Designing a minibinder against a bacterial PIN domain-containing protein

The target, a bacterial PIN domain-containing protein, had this sequence: MILVDTNIIIDFWKQPSEKYKKVFMNEDIAICGIVIAELIHGAKTEKEIKKIIEALDCFTFLNISEKDWFEIGKLLNKLKNKGLNFPFQDGVLSYLAIKNNFAIWTNDKHFDLIQKNIQKLKIYKID

The minibinder started as: MTPEERAAAIYELKYRVLVAAMFGDSEEEIERTAFRSAEELGLEDSDAEEALAWLRRRRERRR

Predicted structure:
Amino acid sequence: MILVDTNIIIDFWKQPSEKYKKVFMNEDIAICGIVIAELIHGAKTEKEIKKIIEALDCFTFLNISEKDWFEIGKLLNKLKNKGLNFPFQDGVLSYLAIKNNFAIWTNDKHFDLIQKNIQKLKIYKID
Amino acid sequence: MTPEERAAAIYELKYRVLVAAMFGDSEEEIERTAFRSAEELGLEDSDAEEALAWLRRRRERRR
């Protein structure tokens, strides 16, 4: 299973290329509440919100418990103590990927640096 | 149609149905896409029904 960031979904909707076909047909795609909120926040109309909500039924939702929030905070604090300050959403996605043993599909280079510091983090690479 | 051609057509049918769902199309629109795409691909109505069932099973895993 592959965990996606918000920009992968946005880029798919802008231009659904053949690279998405291989992934979407062969892999289950996971999202978390941060991605849902970012997609809806970026919508310009109620019609877009409705279409976003309908589209989300195609993805596996990863819930975040109170315990998970504590662990996300600890992860980001550990990285900060190494001099690495990442956006909060990167900490959420990194934690969820590690916890579930999923690869992250993203174009954000922040995750390459996180992976160097937390080797359990897997990054999905498309040829 | 060869077995290989049939397998490729079914894969394409499933993808077209999945894309319609991922763009937030209604259930009625997804169904129309399934039956139209099956016809275009030289498949049967039962293949469209199976692609819709496959999509339903995939969506159930979201929960």

No assay was run, and all the structures and binding effects described here are a model's predictions.

The first mutant was M22F, in the binder's first helix. M22 lay against target F12, F24, C58 and F59, and its backbone formed a hydrogen bond with target W13. Carrying M22F, the binder was predicted to bind more weakly than the starting design, which remained the working design. Phenylalanine kept the same partners, so the contacts did not explain the loss, though a rigid ring may have fitted this hydrophobic site less well than a flexible chain.

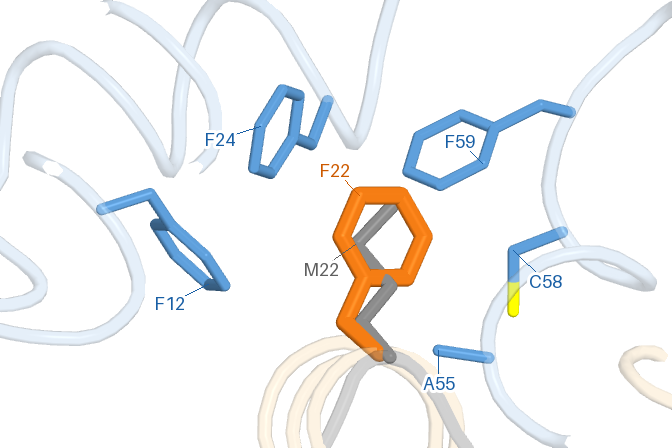
M22F among target F12, F24, A55, C58 and F59, with the old side chain in gray, the new one in orange and target residues in blue. These views use one predicted model apiece and draw its polar contacts as dashes; the text goes by what most predictions agree on, which may be fewer bonds.

The next mutant combined K14F, L18M and D25Y. In the first helix, K14 grazed target M25 and L18 rested on target F24, while D25, in the following loop, formed a salt bridge with target K51. These changes severely compromised predicted affinity and were dropped. The model could not place the binder reliably. Tyrosine cannot form that salt bridge, but any of the changes could have been responsible.

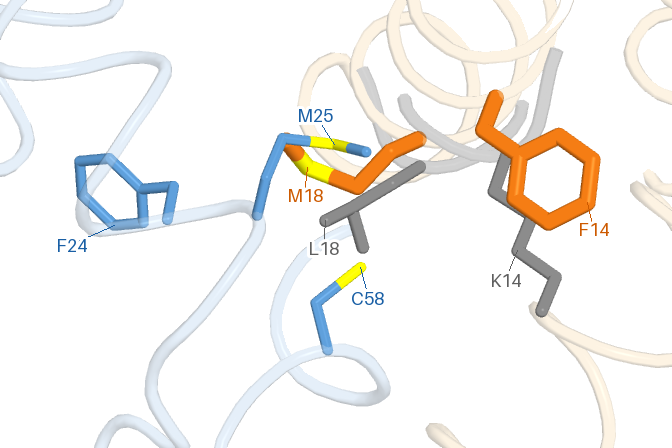
L18M and K14F beside target F24, M25 and C58.

E60R reversed a charge in the third helix, where E60 had no lasting contact with the target. In the model, this variant behaved as a binder equivalent to the working design and was not kept. Arginine found no steady partner either, which probably left its charge with little to act on.

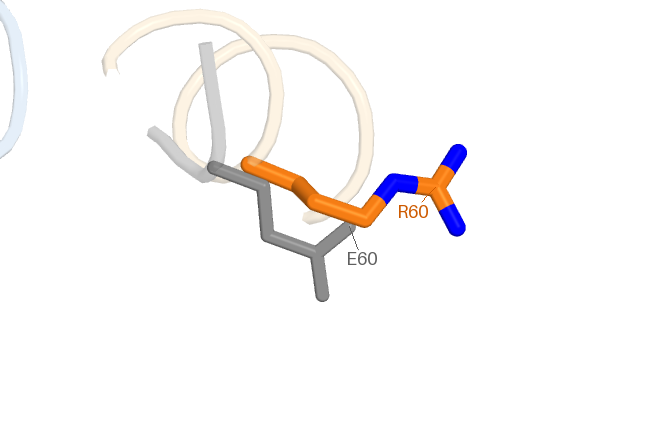
E60R, with no target residue close enough to draw.

Y11F removed the hydroxyl from a first-helix tyrosine that lay against target K21 and M25. With Y11F, predicted binding was about the same, and tyrosine stayed. Phenylalanine touched the same residues, suggesting that the ring was enough at this stage.

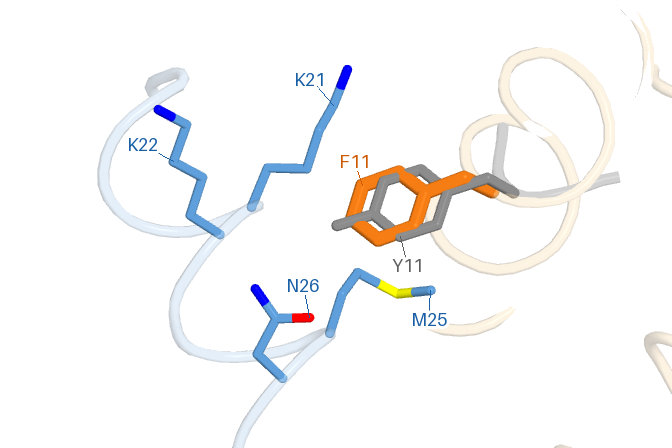
Y11F near target K21, K22, M25 and N26.

V19K put a long, positively charged side chain in place of a first-helix valine that touched target F12. The mutation boosted predicted affinity, and this mutant became the working design. Lysine lay against target P16 instead of F12. Its hydrocarbon stem may have suited the proline ring while letting the charged tip stay in water.

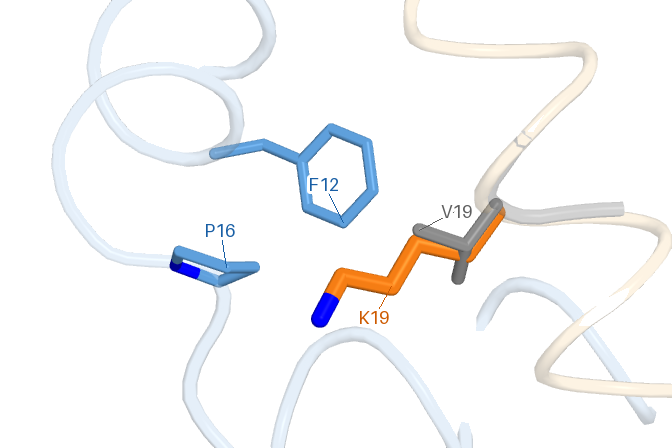
V19K beside target F12 and P16.

M22L returned to the methionine seated among target F12, F24, C58 and F59. The variant was modelled as equivalent to the working design and was not adopted here. Leucine preserved those contacts and the backbone hydrogen bond to target W13. Taken with M22F, this suggested that the site preferred a medium-sized aliphatic side chain to an aromatic one.

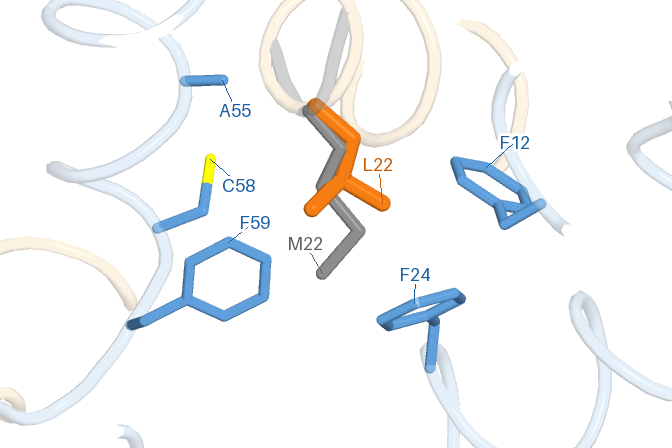
M22L among target F12, F24, A55, C58 and F59.

Y15W enlarged a first-helix aromatic residue that rested on target K21 and M25. Carrying Y15W, the binder was predicted to be stronger, and the change joined V19K in the working design. Tryptophan kept both partners and also reached target F12 and F24, although binder K19 lost its contact with target P16. The broader ring probably covered more of the target's hydrophobic surface.

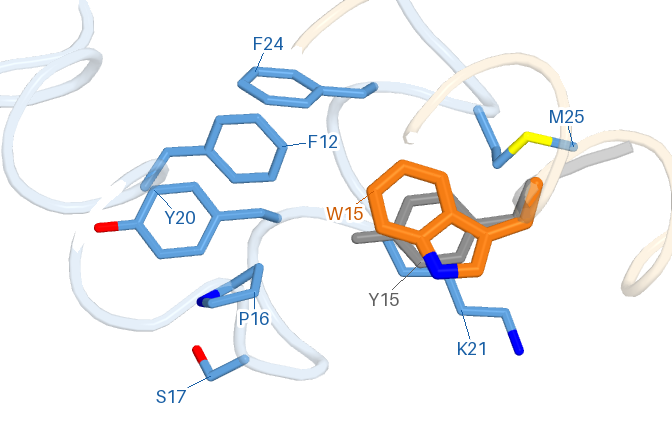
Y15W with target F12, P16, S17, Y20, K21, F24 and M25.

V17A, M22L and F23L were made together in the first helix. V17 had no steady target partner, M22 occupied its hydrophobic site, and F23 lay against target F12, W13 and P16. The combination raised predicted affinity, and all three changes entered the working design. Both leucines kept their predecessors' contacts, and A17 stayed out of the interface. Elsewhere on the binder, L18 gained target M25, W15 gave up target F12 but formed a hydrogen bond with target E18, and E12 came near the like charge of that glutamate. Smaller side chains may have let the helix settle differently. M22L alone had been neutral earlier, but no single change could be credited.

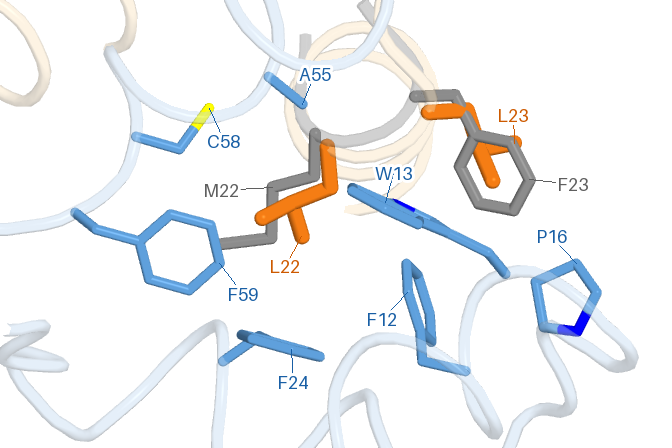
M22L and F23L with target F12, W13, P16, F24, A55, C58 and F59.

Another mutant combined A8K, E27D and E60R, one in each helix, at positions without steady target contacts. It behaved in the model much like the working design and was set aside. None of the new residues engaged the target. Binder R59 gained a salt bridge with target E54, while binder R62 lost a hydrogen bond to the backbone of target C58, with no evident net effect.

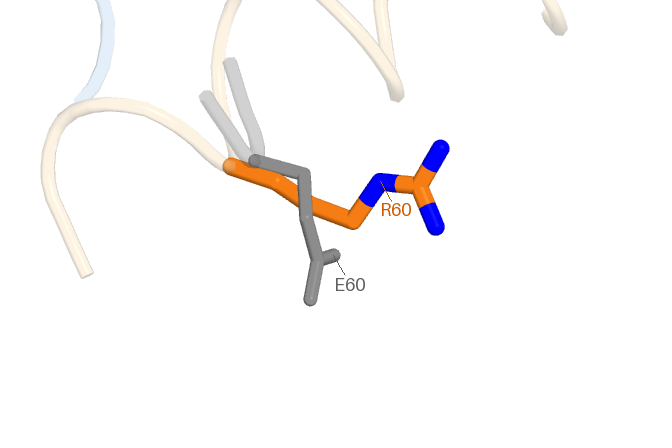
E60R from the combined mutant, with no target residue within drawing range.

D45E lengthened an acidic side chain in the third helix that made no regular contact with the target. With D45E, the binder was expected to bind no differently, so aspartate stayed. Glutamate preserved the charge and likewise found no partner.

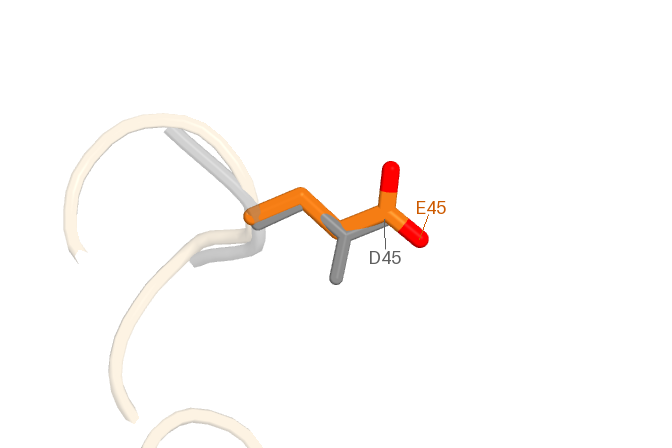
D45E, with no target residue near enough to show.

K19A, L22R and L23I came next. In the working design, K19 now lay against target P16, hydrogen-bonded to its backbone and formed a salt bridge with target E18. L22 sat among target F12, F24, C58 and F59, and L23 touched target F12, W13 and P16. These changes sharply reduced predicted affinity and were discarded. No dependable bound arrangement emerged. Alanine lacks lysine's reach and charge, arginine would bring a charge into a hydrophobic site, and isoleucine branches closer to the backbone, but their effects could not be separated.

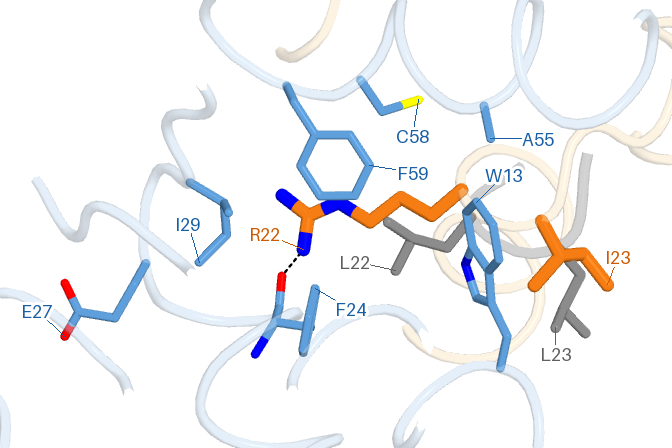
L22R and L23I with target W13, F24, E27, I29, A55, C58 and F59.

K19W changed only the lysine that engaged target P16 and E18. This variant was modelled as a much poorer binder, and lysine stayed. Tryptophan lay against target F12, W13 and P16 but made neither the hydrogen bond nor the salt bridge. Binder W15 regained target F12, while binder Y11 lost its contact with target K21 and a hydrogen bond to target N26. Extra hydrophobic contact apparently could not replace lysine's polar interactions, and the bulky ring may have shifted the helix.

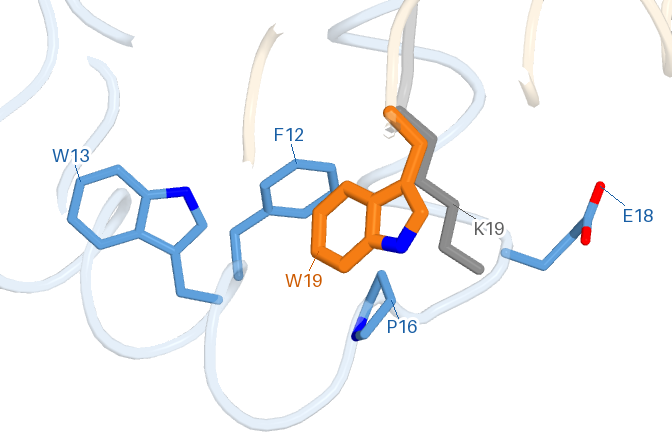
K19W beside target F12, W13, P16 and E18.

T33V, in the second helix, was combined with D45E and E60R in the third. None of the old residues touched the target consistently. Carrying these changes, the binder was predicted to be no different, and they were left out. The replacements also stayed clear of the target, and the loss of binder R62's hydrogen bond to target C58 had no apparent cost.

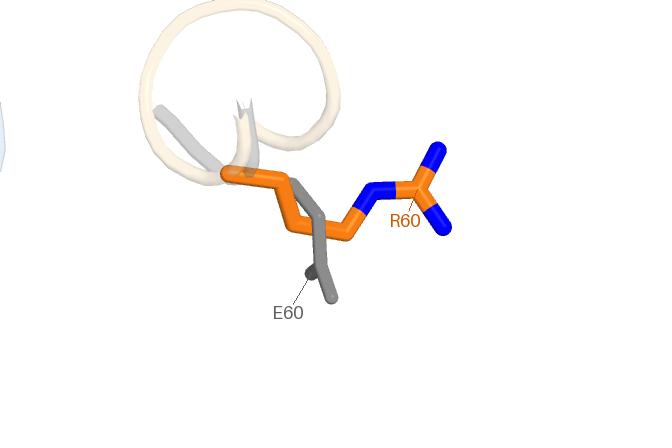
E60R as combined with T33V and D45E, with no target residue close enough to draw.

E60R was then tried alone on the current working design, where E60 still lacked a target partner. The mutation spared predicted affinity and was not kept. R60 made no steady contact, and binder R62 again lost its bond to target C58, suggesting that this bond contributed little.

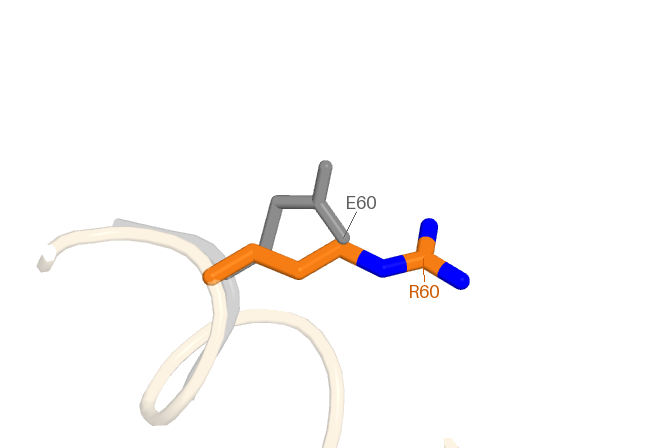
E60R alone, with no target residue within drawing range.

A8K was also tried alone, replacing a first-helix alanine with no lasting target contact. The variant's computed binding matched that of the working design, so alanine stayed. Even the longer lysine found no steady partner, which probably explained its lack of effect.

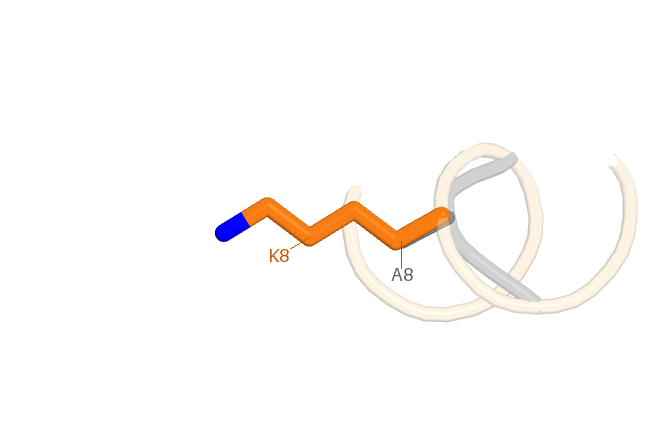
A8K, with no target residue near enough to show.

W15Y and K19V restored two starting residues, alongside L23M. W15 had been covering target Y20, K21, F24 and M25 and hydrogen-bonding to target E18. K19 had engaged target P16 and E18, and L23 had touched target F12, W13 and P16. With these changes, the binder was predicted to be far weaker, and the working design stood. Y15 retained only target K21 and M25, V19 merely brushed target F12, and M23 held only target W13. The loss agreed with the earlier gains from Y15W and V19K, though L23M may have contributed.

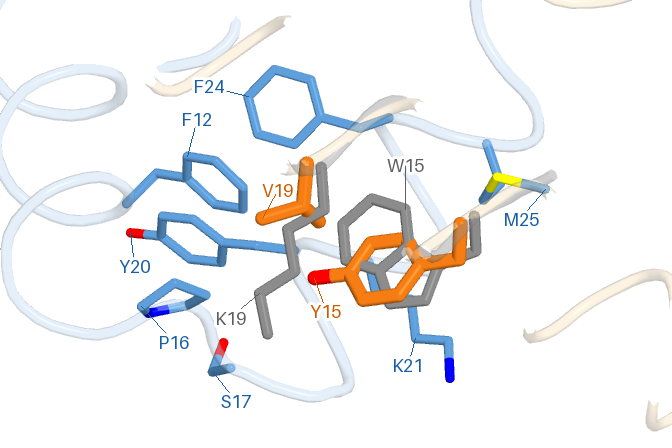
W15Y and K19V with target F12, P16, S17, Y20, K21, F24 and M25.

E12D, L18K and L23N altered the first helix together. E12 formed a salt bridge with target K21 while lying near target E18, L18 rested on target F24 and M25, and L23 met target F12, W13 and P16. The changes greatly compromised predicted affinity and were dropped. The shorter D12 had no steady partner, K18 hydrogen-bonded to the backbone of target F24, and N23 only skimmed target W13, K51 and A55. Binder Y11 also lost target K21 and N26, and binder W15 traded its bond to target E18 for contact with target F12. A new salt bridge from binder R58 to target D28 did not compensate. Putting polar residues against hydrophobic surface was a likely cause, although no change was isolated.

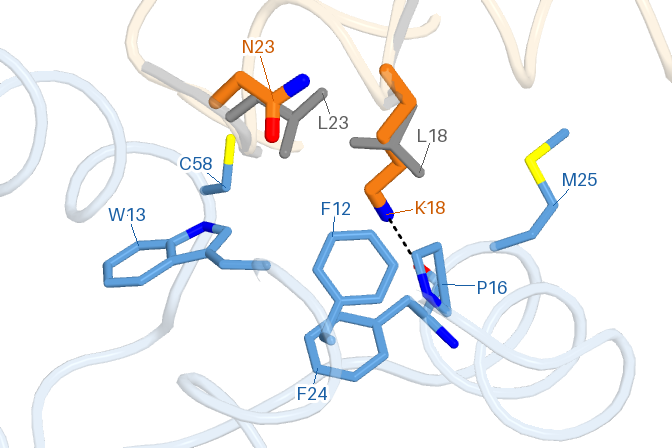
L23N and L18K with target F12, W13, P16, F24, M25 and C58.

The best design overall carried Y15W, V17A, V19K, M22L and F23L. It had a confidently modelled interface and was predicted to bind far better than the starting design.

Its sequence was: MTPEERAAAIYELKWRALKAALLGDSEEEIERTAFRSAEELGLEDSDAEEALAWLRRRRERRR

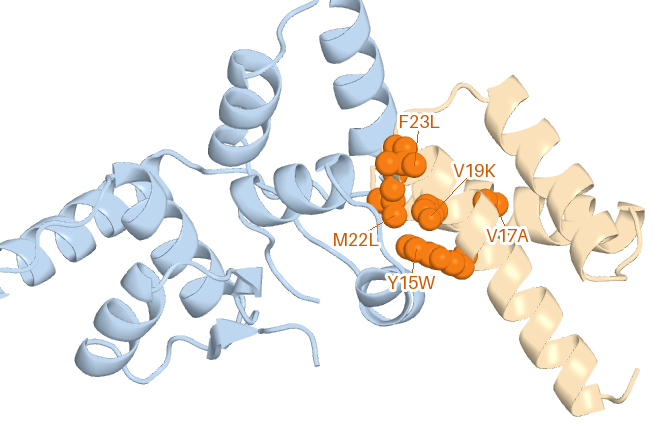
The final complex, with the target in pale blue, the binder in pale orange and side chains that differ from the start as orange spheres.

Against this target, the predictions favored a first helix that covered the hydrophobic surface around target F12, W13, F24, M25, C58 and F59. On the binder, they favored tryptophan at 15 and lysine at 19, whose stem met target P16 and whose charge paired with target E18. Position 22 accepted leucine or methionine, and position 11 accepted tyrosine or phenylalanine when tested. The best design had leucines at 18 and 23, though neither position was varied alone. Around this core, it retained salt bridges from binder E12, D25, R59 and R62 to target K21, K51, D57 and D28, respectively, while binder W54 touched target M25 and binder R58 bonded to the target's backbone. Their individual worth was not established.

The predictions argued against phenylalanine at 22 and tryptophan at 19 and, less directly, against charged or polar residues at 18, 22 and 23. The changes tried at binder positions 8, 27, 33, 45 and 60, all without steady target contacts, offered no predicted gain.